A minibinder for a bacterial cupin domain-containing protein

The target is a bacterial cupin domain-containing protein with this sequence: MAVEFSFEAGAEGKPHSHPHEQVGVFLRGKFEVTIGQDKKTALPGDSYYVAPNVVHGVKCLQAGAILDVFTPVREDFLPHG

The starting minibinder, the first reference, is: GPKVKITNDDDELEEIADGLIELGRLAFKPKSPELHKLLAKMMIEYYKEMEEYPIYEYEAENVEI

Modelled complex:
Amino acid sequence: MAVEFSFEAGAEGKPHSHPHEQVGVFLRGKFEVTIGQDKKTALPGDSYYVAPNVVHGVKCLQAGAILDVFTPVREDFLPHG
Amino acid sequence: GPKVKITNDDDELEEIADGLIELGRLAFKPKSPELHKLLAKMMIEYYKEMEEYPIYEYEAENVEI
């Protein structure tokens, strides 16, 4: 499952965990990313990997976008109907 | 809030997505600088194809990514 997230400055992907594996690439803007205990600033072209059940989150510092790929499907992003 | 754009309807795109996950696992466990560069390149190329085939687009108040 592939998802593009577009953020305004100050918006965030709240810290959480899930059993899905995840890879991401930063497309535009500037983010602060936290994966487990690691925190860093992310710029376009940077990538990351999230293992199952690792707590992670993002904070948008400059309006931008992230491409995330998940396996298995993240059904919580799909519309109900 | 954040805009969400999903592409998940093509078997070929899903096979590529599975390959990107495997590459990400290899690139970060343990970390490999060469695989990092390859992953980013392949993710960006995949993004360009994804833009042709959106399934759902919506705006959310908050997201957990």

All structures and binding effects described here are inferred by computation, not observed in experiments.

Trial 1. A17L+R25Y alters the binder's first helix, where A17 lightly brushes target M1 and V69, and R25 forms a salt bridge with target E21 while resting against Y49. Predicted affinity falls sharply. No reliable bound structure emerges. Tyrosine gives up the positive charge and leucine may crowd a small space, so either change could be responsible.

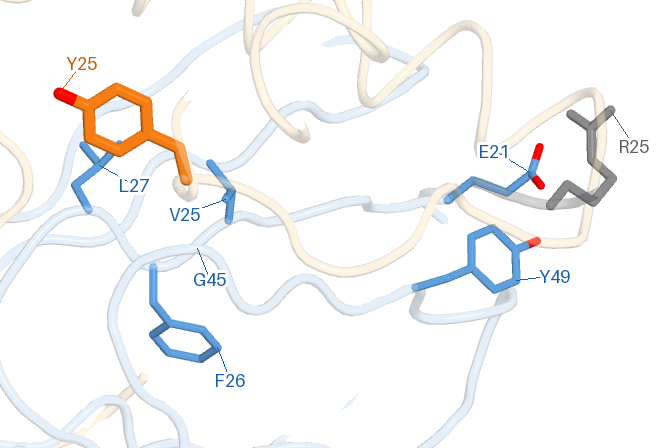
R25Y is overlaid on the reference pose near target E21 and Y49, with the old side chain gray, the new one orange and target residues blue. Each close-up shows one of several predicted models, with close polar atoms joined by dashes; the description keeps to bonds found in a majority of the models.

Trial 2. In I21V+M43K, the original isoleucine lies against target E21 to V23 and V69 to T71, and the methionine against target V23 to V25, L67 and V69. The variant is a much poorer predicted binder. Its placement is uncertain. Burying a lysine among nonpolar groups is probably costly, and the shorter valine may add to the loss.

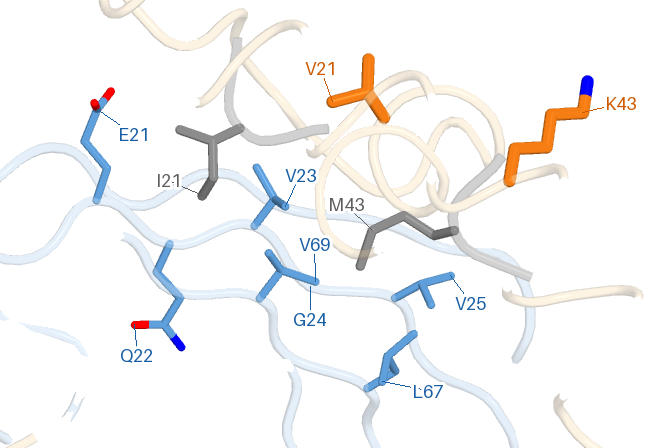
I21V+M43K is laid onto the reference pose beside target V23, V25, L67 and V69.

Trial 3. R25Y+F28L replaces the arginine paired with target E21 and a phenylalanine that leans on target Y48 and Y49. The pair is expected to hurt greatly. No dependable contacts can be assigned. R25Y also appears in trial 1, which casts suspicion on the lost salt bridge without clearing F28L.

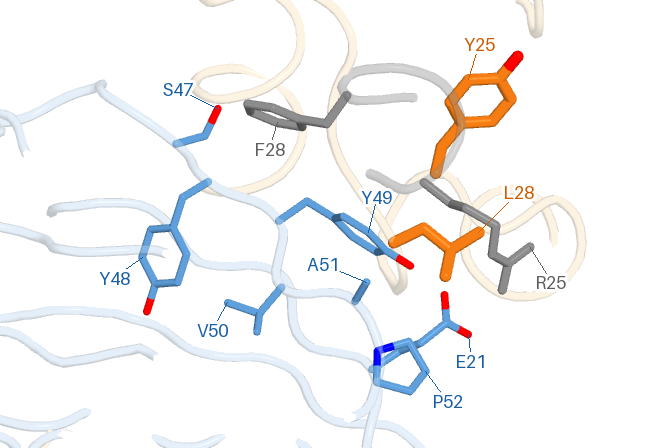
R25Y+F28L is superimposed on the reference pose near target E21, Y48 and Y49.

Trial 4. Y58H changes a tyrosine in the binder's second strand that hydrogen-bonds to the backbone of target F77. Predicted affinity is about the same, and the reference stays. Histidine only grazes F77, so the original hydrogen bond seems to contribute little.

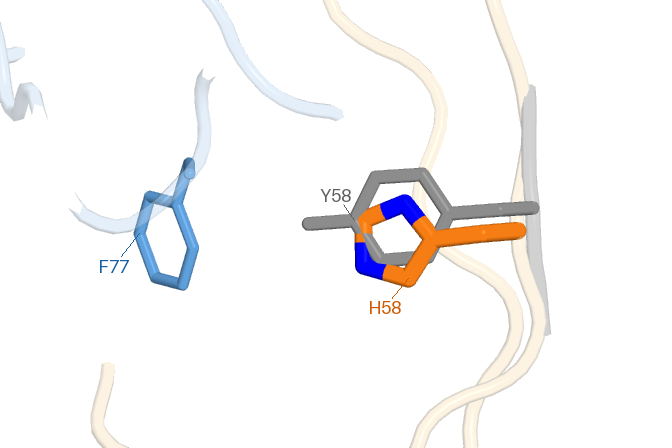
Y58H is shown beside target F77.

Trial 5. K5R falls in the binder's first strand, where lysine lies against target E4 and pairs with it backbone to backbone. The change is predicted to be harmless but brings no gain, and is not kept. Arginine retains these contacts and adds a salt bridge to E4, whose benefit may be offset by the cost of shedding water.

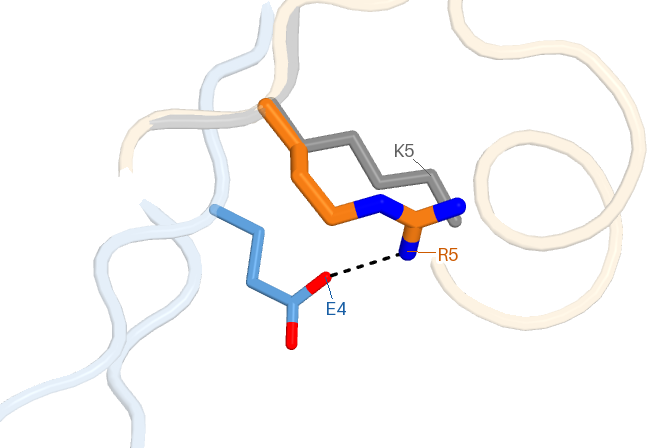
K5R appears next to target E4.

Trial 6. Y46I replaces a ring in the binder's second helix that touches target A2 and V69. Predicted affinity hardly moves, leaving the reference in place. Isoleucine makes no lasting target contact; elsewhere, binder L39 gains target V23 and binder I21 loses target F70. The ring appears dispensable.

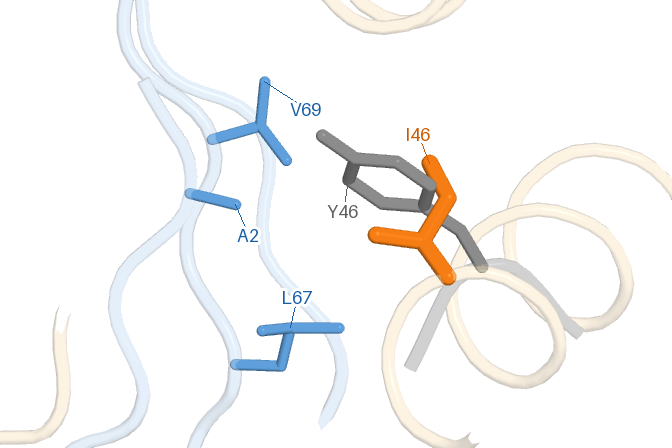
Y46I is drawn with target A2, L67 and V69.

Trial 7. R25Q+E64Q changes the partner of target E21 and a glutamate in the binder's tail, which rests on target H16 and hydrogen-bonds through its backbone to H16 and R74. A large drop in predicted affinity follows. The complex cannot be modelled with confidence. Glutamine is polar but neutral, suggesting that charge matters at one or both positions.

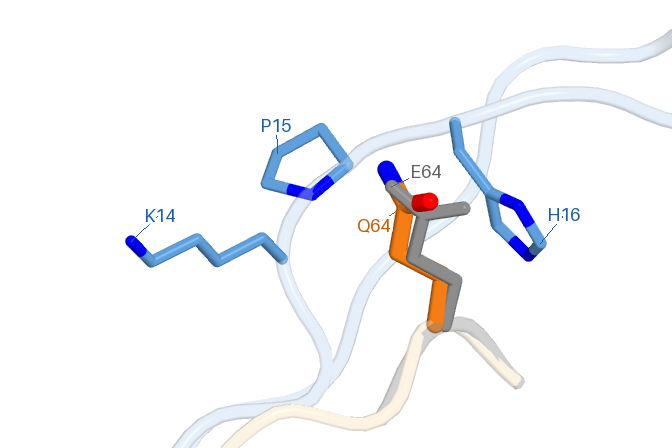
E64Q is shown near target K14, P15 and H16.

Trial 8. P2A+Y47W involves a proline beside target F7 and a second-helix tyrosine that touches target E4, L27 and L67, hydrogen-bonding to E4. The variant is a comparable predicted binder and is set aside. Alanine still meets F7, while tryptophan keeps the hydrogen bond and trades L27 for target A2. Other contacts shift, but the replacements seem to do similar work.

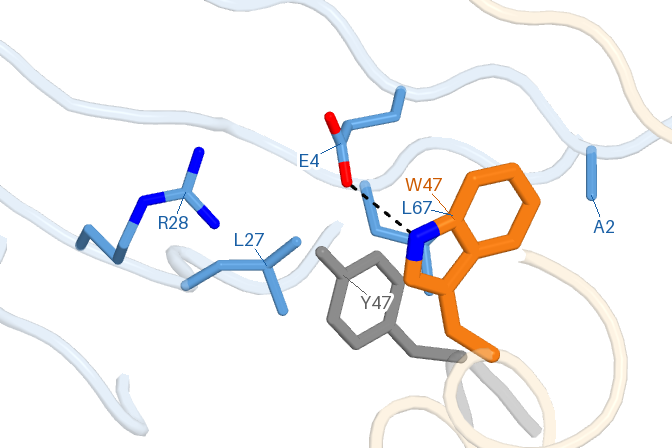
Y47W is drawn among target A2, E4, L27 and L67.

Trial 9. P2H acts alone on the proline that touches target F7. Predicted affinity holds level, and the reference is unchanged. Histidine keeps F7, reaches target A11 and hydrogen-bonds to the backbone of target E12, while binder N62 loses target K14. Extra contacts so near a chain end may be worth little.

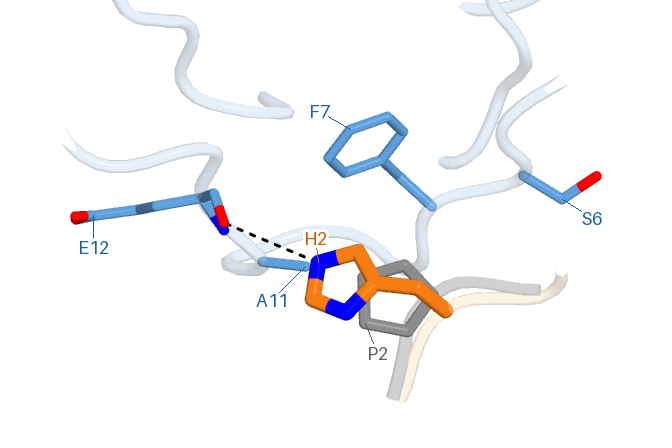
P2H appears with target F7, A11 and E12.

Trial 10. G24F puts a ring in the binder's first helix, where glycine scarcely reaches target V23 and Y49. It is expected neither to help nor to hurt, and is not adopted. Phenylalanine settles against target V23 and S47, but binder I21, L39 and M50 lose touch with target Q22, S47 and V3, respectively. Gains and losses plausibly cancel.

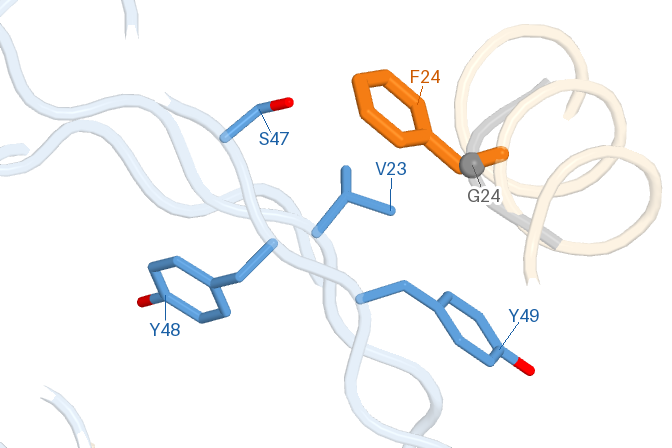
G24F is shown with target V23, S47 and Y49.

Trial 11. K5M+L20V replaces the lysine alongside target E4 and a first-helix leucine in marginal contact with target V23 and V69. The combination is predicted to be very harmful. No trustworthy pose results. Methionine removes a positive charge near E4, and valine may weaken the binder's helix, but these effects cannot be separated.

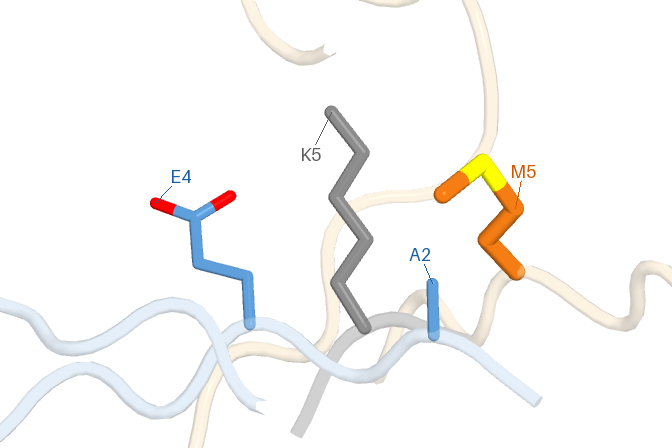
K5M is overlaid on the reference pose near target A2 and E4.

Trial 12. A17P changes only the helical alanine that brushes target M1 and V69. Predicted affinity falls steeply. The binder has no well-defined position on the target. Proline lacks the amide hydrogen that a helix uses, so a distorted first helix is a likelier cause than the loss of such faint contacts.

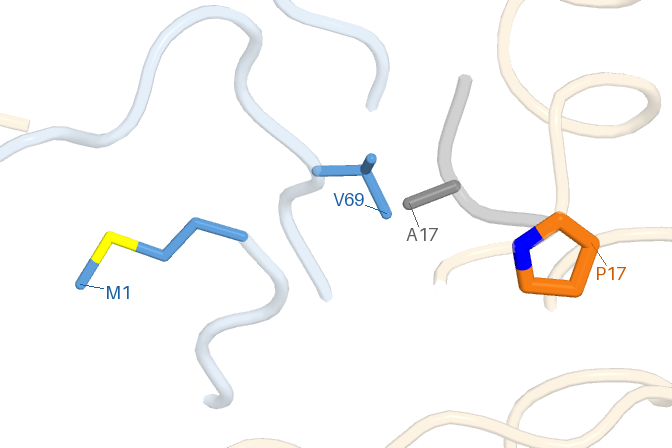
A17P is laid onto the reference pose beside target M1 and V69.

Trial 13. I6P+L20Y changes a first-strand isoleucine nestled among target M1, V3, F77 and L78, and the leucine that skims target V23 and V69. This is a far poorer predicted binder. Its contacts are unresolved. Proline could spoil both strand pairing and nonpolar packing, although the bulkier tyrosine may also fit badly.

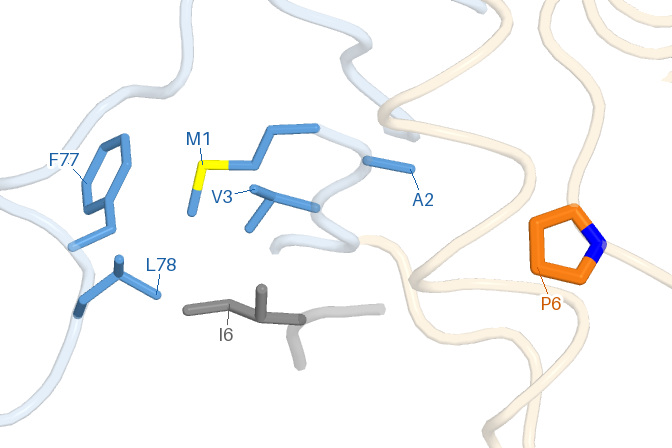
I6P is superimposed on the reference pose among target M1, V3, F77 and L78.

Trial 14. P2F+I21E replaces the proline next to target F7 and the isoleucine spanning the target strands around V23 and V69. Predicted affinity falls. No convincing complex is obtained. Since binder position 2 has tolerated alanine and histidine, the likelier cause is glutamate on a largely nonpolar surface near target E21, though it is not tested alone.

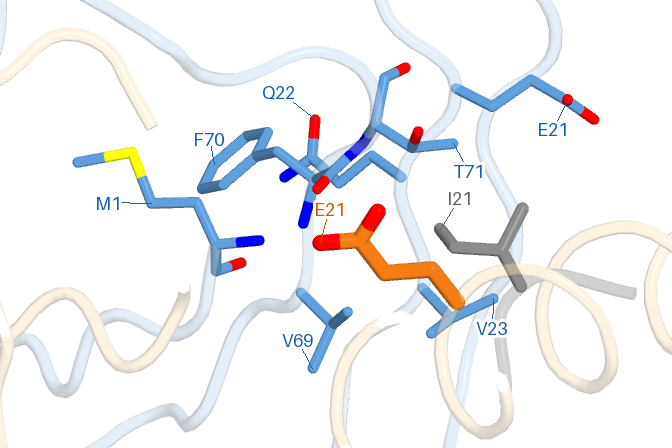
I21E is overlaid on the reference pose near target E21, V23, V69 and T71.

Trial 15. In A40N+I65L, the original alanine just reaches target V25 and G45, while the terminal isoleucine sits against target F5, F7 and V58, its backbone bonding to H16, Q22 and H56. Predicted affinity is essentially unchanged, and neither change is retained. Asparagine hydrogen-bonds to target S47 and the G45 backbone; leucine keeps the nonpolar contacts and exchanges Q22 for target H18. Contacts lost by binder E14 and L39 may offset the additions.

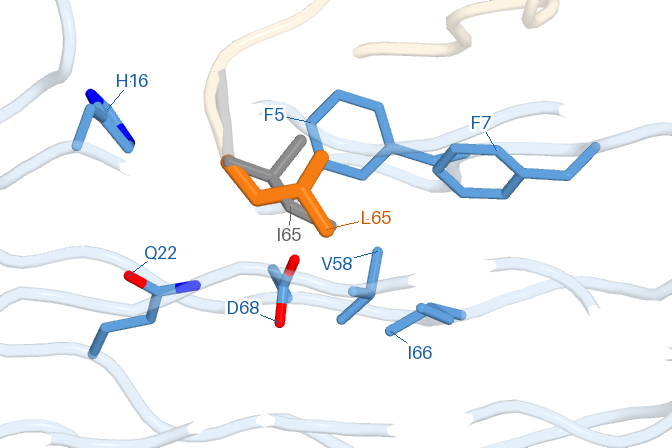
I65L is drawn among target F5, F7, H16, Q22 and V58.

Trial 16. R25V+L39T changes the arginine that meets target E21 and Y49, and a second-helix leucine touching target S47. Together they are expected to hurt severely. The bound arrangement is uncertain. Every replacement of binder R25 so far accompanies a large predicted loss, which implicates its salt bridge, although a second change is always present.

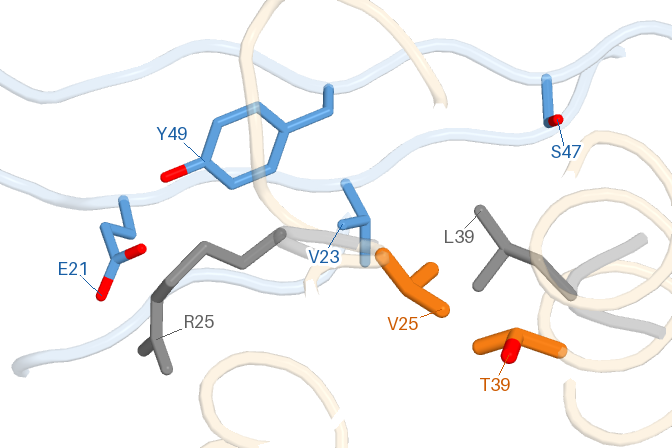
R25V+L39T is laid onto the reference pose with target E21, V23, S47 and Y49.

Trial 17. T7Y replaces a first-strand threonine whose backbone pairs with that of target A2. Predicted affinity rises greatly, and this variant becomes the reference. Tyrosine preserves the pairing, lies across target A2 and E4, and hydrogen-bonds to E4. Binder N8 and H36 gain backbone hydrogen bonds to target A2 and S47, respectively, while binder E14, I21 and M50 give up some contact. The ring probably reinforces the paired strands by adding side-chain packing to an existing backbone link.

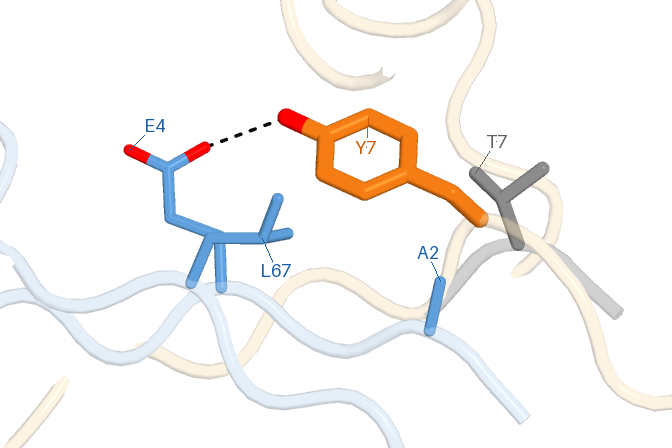
T7Y is shown with target A2, E4 and L67.

Trial 18. G24M+Y56I, made with T7Y in place, changes the glycine close to target V23 and Y49 and a second-strand tyrosine resting on target L78 and P79. The variant is a poorer predicted binder than the reference. Methionine touches V23, isoleucine holds P79 but loses L78, and binder H36 loses its bond to target S47. As position 24 earlier accepted phenylalanine, losing the Y56 ring is the more plausible cause, though unproven.

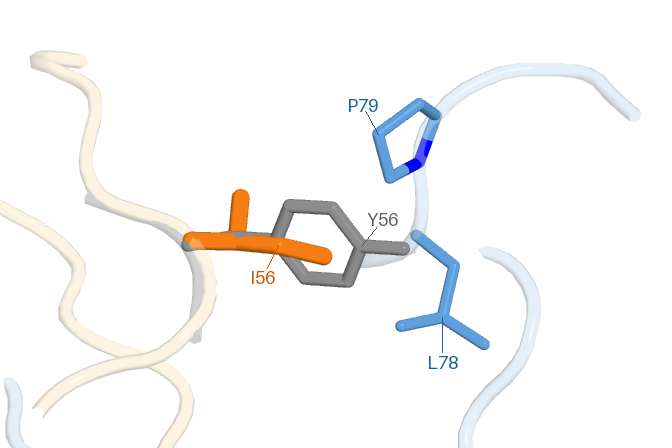
Y56I appears beside target L78 and P79.

Trial 19. F28N+E64Y replaces the phenylalanine that now covers target S47, Y48 and Y49, and the tail glutamate that contacts target H16 and R74. The pair is predicted to be helpful, and both changes join the reference. Asparagine keeps only Y49, and binder H36 takes up contact with Y48. Tyrosine retains the glutamate's contacts and adds target K14. Binder N8 loses its bond to target A2, and binder I65 its contact with target F7. Broader packing by the tail may explain the gain, but neither change can be credited alone.

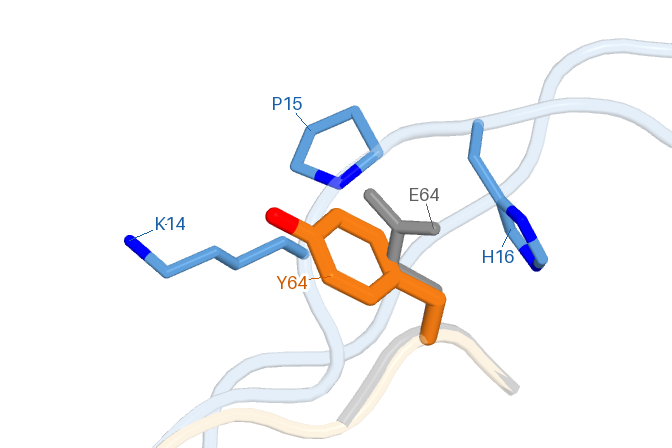
E64Y is drawn with target K14, P15 and H16.

The best design overall, T7Y+F28N+E64Y, is a far better predicted binder than the start and has a confidently modelled interface. Its sequence is: GPKVKIYNDDDELEEIADGLIELGRLANKPKSPELHKLLAKMMIEYYKEMEEYPIYEYEAENVYI

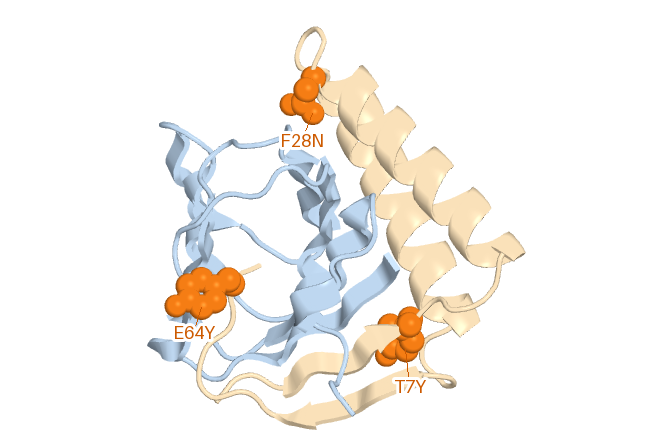
The final complex shows the target in pale blue and the binder in pale orange, with orange spheres for the side chains changed by T7Y+F28N+E64Y.

The predictions favor a binder whose first strand pairs with target A2, E4 and S6, with a nonpolar side chain at binder position 6 and tyrosine at 7, the only change that improves predicted affinity by itself. On the helices, they favor nonpolar I21 and M43 over target V23 and V69, and positively charged R25 opposite target E21. The binder's Y56 ring covers target L78 and P79, while its tail offers backbone hydrogen bonds around target H16 and ends in isoleucine or leucine. Binder Y64 is favored together with N28. Apart from position 7, these side-chain preferences are inferred from contacts and paired changes.

The predictions argue against proline within the binder's first helix and probably its first strand, charges at positions 21 and 43, and removal of R25. Binder A17 and L20 deserve caution despite their slight contact with the target. Added contacts at binder positions 2, 5, 24 and 40 bring no predicted gain, so a new salt bridge, hydrogen bond or ring is best judged together with whatever it displaces.